A binder for this site on dynein light chain roadblock from Trichinellida had to meet a mixed chemical surface, where nonpolar side chains on strands and helices lay among polar and charged groups that are costly to bury without a partner.

Target sequence: MGDVQETIKRLQSQENVMGVILLDDIGRSILSTLNSELTKQFAVTCHPLLEKTRQAMRELDPANSVSFLHVRTKKHEIMISPDRNFSLLVIINPSE

Starting design, a 64-residue minibinder with three helices: SDEEEEARENLKKIFSNPELKRQFFSIFHRIIEAQAERNPGPEERRKIRESGYRQLEEIAEALQ

All structures described here were computed, and every judgment about binding rested on a prediction of the interface rather than on a measurement. Each mutant was made from and compared with the best design so far, called the template.

## Mutant 1: R30K

Binder Arg30, in helix 2, lay against target Phe68 and hydrogen-bonded to Ser81 and the backbone of Ser67 and Pro82. Lysine was predicted to be tolerated, with no clear gain, and the template was kept. Lys30 retained the backbone bonds and the Phe68 contact but touched Ser81 without bonding to it, while binder Gln23 gained contact with target Arg84. Another long, positive side chain could apparently do much the same job.

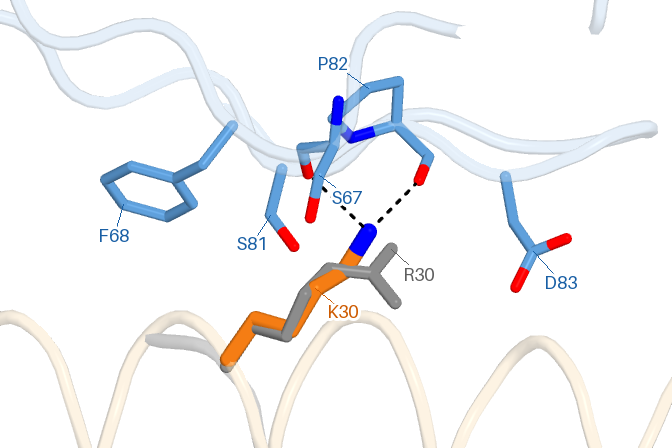
R30K, with the old side chain in gray, the new one in orange, and target Ser67, Phe68, Ser81, Pro82 and Asp83 in blue. In every panel, a dashed line is a polar contact in that particular model; a bond that most other predictions lack is treated as absent in the text.

## Mutant 2: I14L, F24M, L63H

Binder Ile14, Phe24 and Leu63, one in each helix, touched target Phe86, Leu22 and Met1, respectively. Predicted affinity was lower after the replacements. The mutant could not be placed reliably on the target. Its nonpolar fit may have suffered, but no single replacement could be blamed.

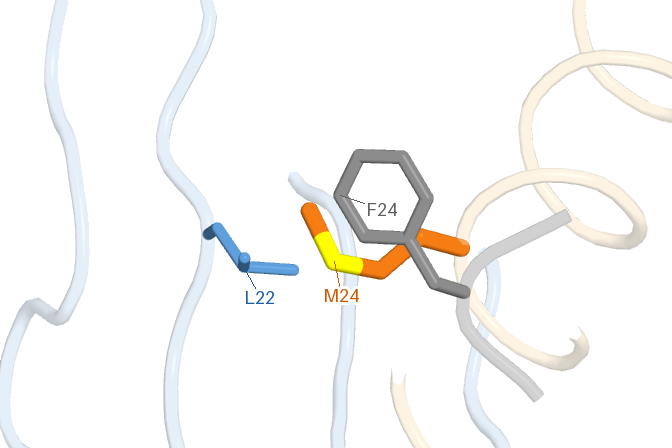
F24M beside target Leu22, with the mutant laid onto the template's pose.

## Mutant 3: I31N

Binder Ile31, in helix 2, nestled among target Phe68, Met79, Ser81, Leu88 and Val90. Asparagine here was computed to be highly unfavorable, and no dependable binding geometry emerged. An amide in this largely nonpolar patch would probably give up its water without finding enough hydrogen bonds in return.

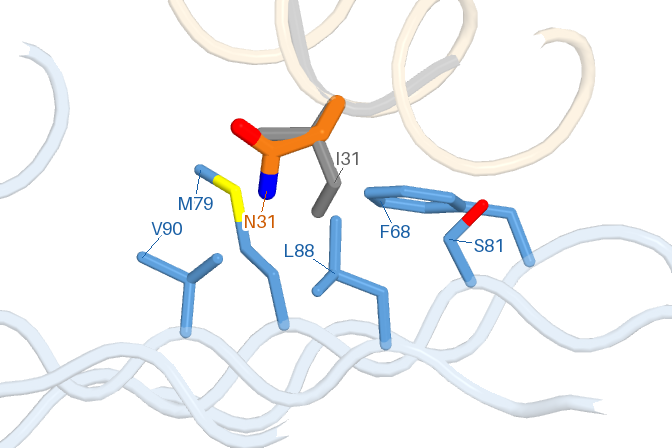
I31N overlaid on the template's pose, with target Phe68, Met79, Ser81, Leu88 and Val90.

## Mutant 4: K47R

Binder Lys47, in helix 3, had no persistent contact with the target. Arginine left predicted affinity essentially unchanged and was not adopted. It found no regular partner either, consistent with a charge-preserving exchange outside the contact surface of this template.

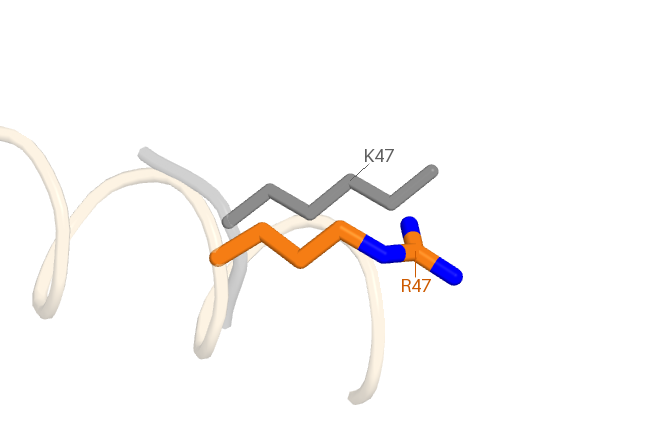
K47R, with no target residue close enough to be drawn.

## Mutant 5: R30K, Q35V, I59A

In helix 2, binder Arg30 bonded to target Ser67, Ser81 and Pro82, while binder Gln35 only grazed target Gln14, Val17 and Met79. Binder Ile59, in helix 3, rested on target Thr7 and Ile8. The combination was predicted to be severely damaging and left the binder's position uncertain. Because R30K alone had been tolerated, the loss probably involved the other replacements. Alanine offers less nonpolar surface than isoleucine and valine suits helices less well than glutamine, but these effects were not separated.

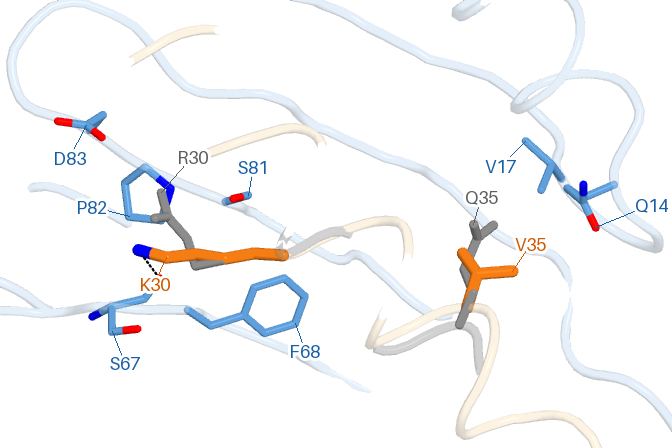
R30K and Q35V with target Gln14, Val17, Ser67, Phe68, Ser81, Pro82 and Asp83.

## Mutant 6: R30S

The long side chain of binder Arg30 reached along target Phe68 to the backbone of Ser67 and Pro82. With serine, predicted affinity was far lower, and the complex could not be modelled with confidence. Set beside the tolerated lysine, this suggested that the position needed length, positive charge or both.

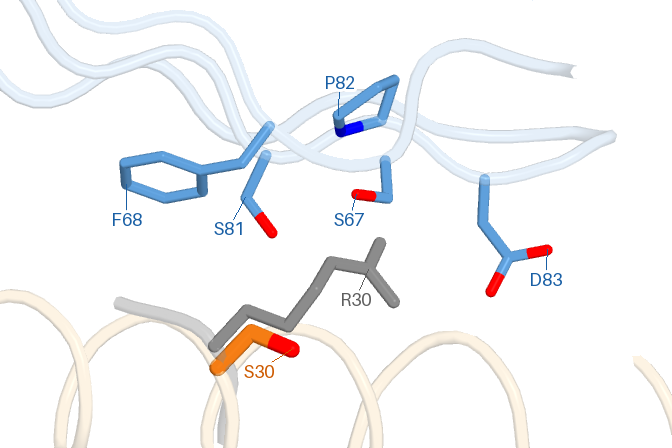
R30S laid onto the template's pose, near target Ser67, Phe68, Ser81, Pro82 and Asp83.

## Mutant 7: L11F

Binder Leu11, in helix 1, made a nonpolar contact with target Leu31. Phenylalanine was computed to be strongly unfavorable. There was no trustworthy structure to inspect, but since both residues are hydrophobic, the size or shape of the rigid ring was the likelier problem.

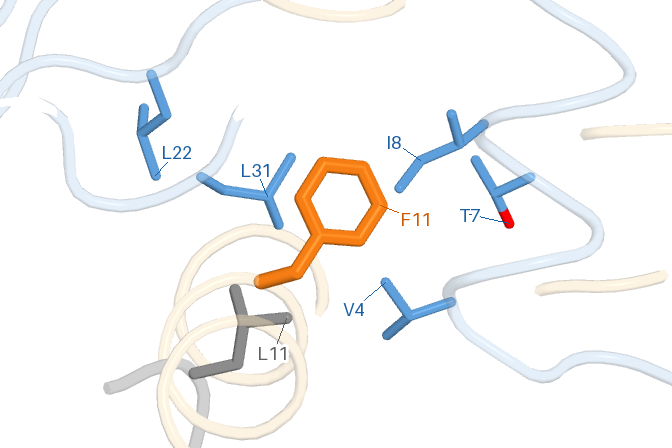
L11F among target Val4, Thr7, Ile8, Leu22 and Leu31.

## Mutant 8: I27A

Binder Ile27, in helix 2, touched target Ser81, Asp83 and Leu88 and formed a backbone hydrogen bond to Ser81. Shortening it to alanine was predicted to be damaging. The hydrogen bond survived, but the packing disappeared, and binder Leu20 parted from target Phe86. Binder Phe24 and Ile48 gained contacts with target Phe86 and Glu15, respectively, and binder Arg30 formed a salt bridge with target Asp83. These additions apparently did not compensate for the space left at position 27.

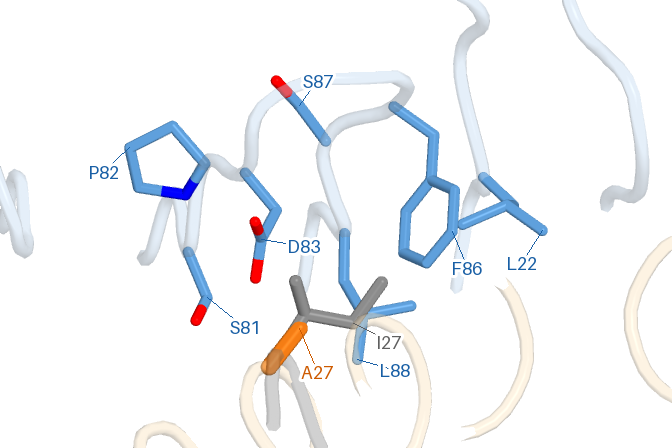
I27A with target Leu22, Ser81, Pro82, Asp83, Phe86, Ser87 and Leu88.

## Mutant 9: N10T, R30M, I31L

Binder Asn10, in helix 1, touched target Ile30. In helix 2, binder Arg30 bonded to the target backbone, and binder Ile31 occupied the patch around target Met79 and Val90. Predicted affinity fell steeply, and no reliable arrangement of the chains was found. Methionine cannot donate arginine's hydrogen bonds, which offered one explanation, although the other replacements may also have contributed.

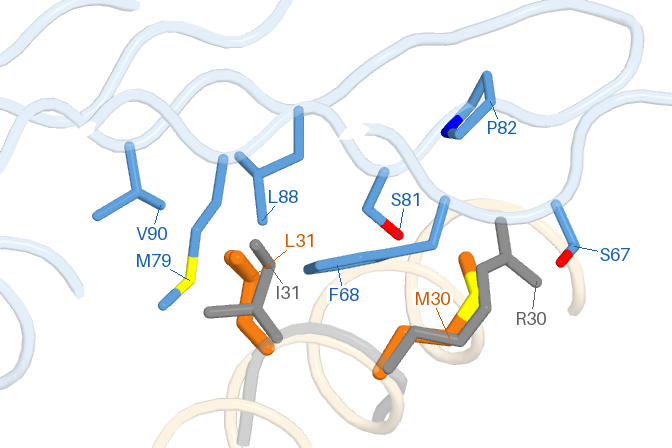
I31L and R30M overlaid on the template's pose, with target Ser67, Phe68, Met79, Ser81, Pro82, Leu88 and Val90.

## Mutant 10: E3Q, F24W, I27F

Binder Glu3, in helix 1, only brushed target Ser36. Binder Phe24 met target Leu22, and binder Ile27 lay against target Ser81, Asp83 and Leu88. Together the replacements were computed to be very unfavorable, and the binding mode was unresolved. Enlarging neighboring side chains on one face of helix 2 may have overcrowded the interface, though the individual effects remained unknown.

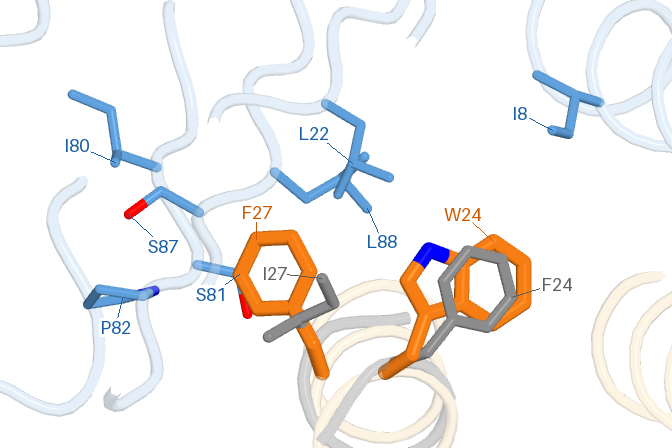
I27F and F24W laid onto the template's pose, with target Ile8, Leu22, Ile80, Ser81, Pro82, Ser87 and Leu88.

## Mutant 11: N39D

Binder Asn39 sat in the loop after helix 2 without a consistent target partner. Aspartate was predicted to be highly damaging and gave no well-defined complex. The contacts did not explain this result. Repulsion from nearby target Glu15 or an altered loop shape were possibilities only.

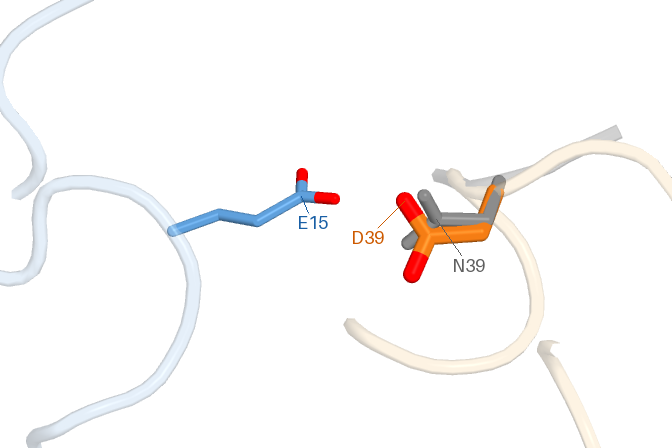
N39D and target Glu15.

## Mutant 12: I27M

The branched side chain of binder Ile27 contacted target Ser81, Asp83 and Leu88. Methionine was predicted to be advantageous, and this mutant became the template. Met27 kept those contacts and the backbone bond to Ser81, and also reached target Pro82, Phe86 and Ser87, while binder Gln23 lost touch with target Phe86. A longer, flexible chain probably filled the site more completely. That reading agreed with the loss on shortening to alanine, and with the possibility that phenylalanine had been too bulky.

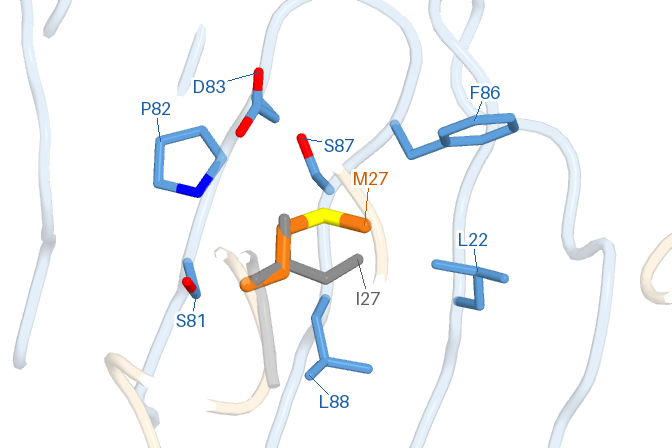
I27M with target Leu22, Ser81, Pro82, Asp83, Phe86, Ser87 and Leu88.

## Mutant 13: Q35L, K47R, Q55A

In the new template, binder Gln35 touched target Met79, binder Lys47 had no regular partner, and binder Gln55, in helix 3, lay against target Arg10 and Leu11. Predicted affinity was much higher, and all three replacements were carried forward.

Leu35 contacted target Glu15, Met79 and Ile92, and Arg47 formed a salt bridge with target Glu15. Ala55 only skimmed target Thr7, to which binder Glu58 gained a hydrogen bond. Wider nonpolar coverage, the new charge pair and a closer approach of helix 3 could each have helped, but none was isolated. K47R alone had been neutral in the starting design, so any benefit from it presumably depended on the other changes.

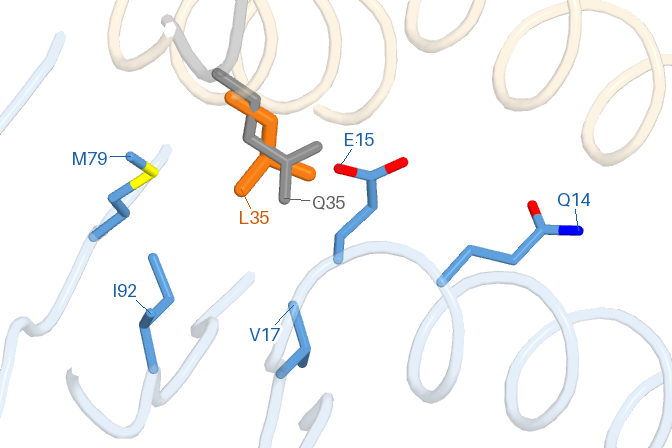
Q35L with target Gln14, Glu15, Val17, Met79 and Ile92.

## Mutant 14: F28W

Binder Phe28, in helix 2, rested on target Leu88 in this template. Tryptophan was computed to be favorable and was retained. Its ring lay against target Leu11 instead. The larger aromatic surface may have fitted better against that target helix, although the exchange of partners did not by itself explain the gain.

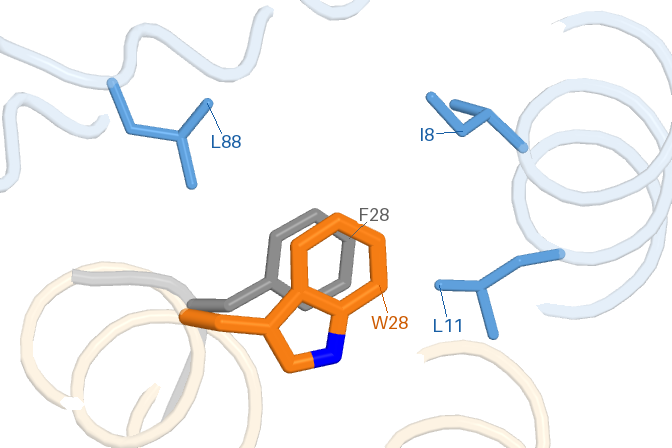
F28W with target Ile8, Leu11 and Leu88.

## Mutant 15: L11M

Binder Leu11 still sat against target Leu31. Methionine gave a far lower predicted affinity. Met11 preserved the local contact and binder Trp28 gained one with target Leu88, but binder Leu20 and Gln23 stopped packing against target Asn85, and Gln23 lost its bond to that residue's backbone. The replacement may have shifted how the helices sat on the target. Together with L11F, it suggested that leucine's shape mattered beyond its hydrophobicity.

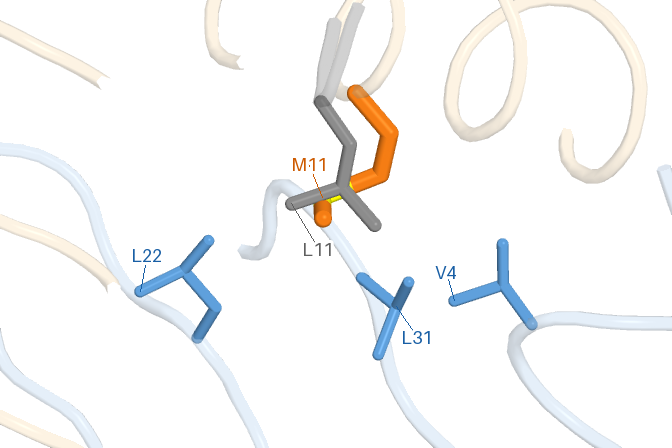
L11M with target Val4, Leu22 and Leu31.

## Mutant 16: Q23K

Binder Gln23, in helix 2, lay along target Asp83, Arg84 and Asn85, hydrogen-bonding to both the backbone and side chain of Asn85. Lysine was predicted to be strongly damaging. It made a salt bridge with target Asp83, touched Phe86 and kept a bond to Asn85, but lost the backbone bond and the packing against Arg84 and Asn85. Binder Met27 and Ile59 also separated from target Pro82 and Ile8, respectively, although binder Trp28 gained target Val20 and Leu88. An amide, able to both donate and accept hydrogen bonds, probably matched this loop better than a positive charge did.

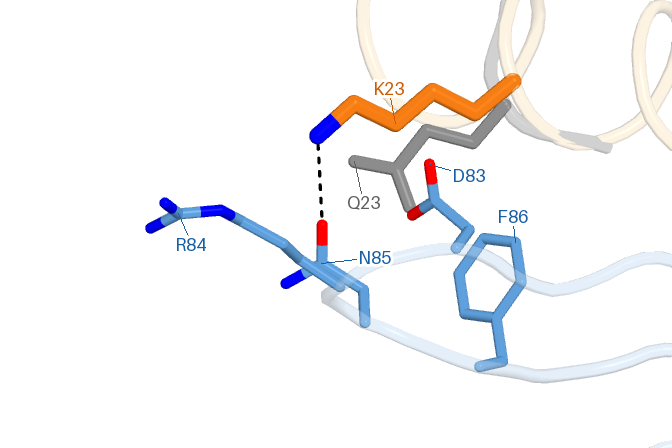
Q23K with target Asp83, Arg84, Asn85 and Phe86.

## Mutant 17: L35E

Binder Leu35 covered target Met79 and Ile92. The change to glutamate was computed to be highly unfavorable. Glu35 made only glancing contact with those residues and target Gln12. Binder Arg38 lost target Met79, and binder Gln23 lost its packing and backbone bond with target Asn85. A carboxylate was probably too costly to bury on a nonpolar surface that had accommodated neutral glutamine and leucine.

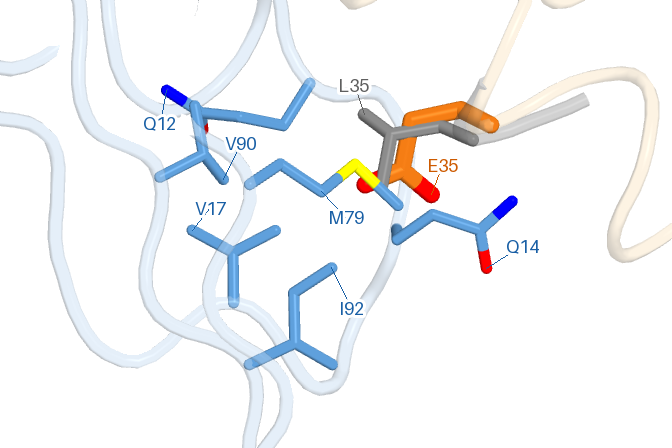
L35E with target Gln12, Gln14, Val17, Met79, Val90 and Ile92.

## Final design and the preferences of the site

The best design was mutant 14, which carried I27M, F28W, Q35L, K47R and Q55A. Its predicted affinity was far higher than that of the starting design, and its interface was modelled with confidence.

Final sequence: SDEEEEARENLKKIFSNPELKRQFFSMWHRIIEALAERNPGPEERRRIRESGYRALEEIAEALQ

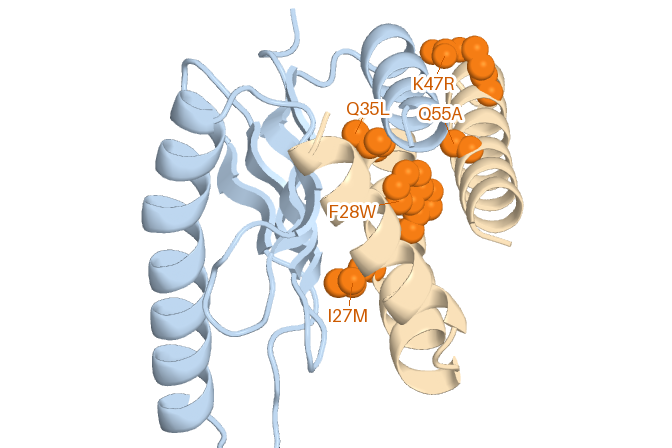
The final complex, with the target in pale blue, the binder in pale orange and the side chains that differ from the start as orange spheres.

The predictions favored a binder whose helix 2 laid well-fitted hydrophobic side chains across the target. These were methionine at 27 against target Ser81, Phe86 and Leu88, tryptophan at 28 against target Leu11, and isoleucine at 31 among target Phe68, Met79 and Val90. Leucine at 35, over target Met79 and Ile92, was favored as part of a set with binder Arg47, paired with target Glu15, and the small binder Ala55.

Around this core, the predictions favored side chains that could hydrogen-bond to the backbone of target loops: glutamine at 23 for Asn85, and arginine or lysine at 30 for Ser67 and Pro82. In helix 1, leucine at 11 was preferred to both phenylalanine and methionine. The choices to avoid, as computed, were short side chains at binder positions 27 and 30, a polar one at 31, negative charge at 35 or 39, and lysine at 23, even though it added a salt bridge.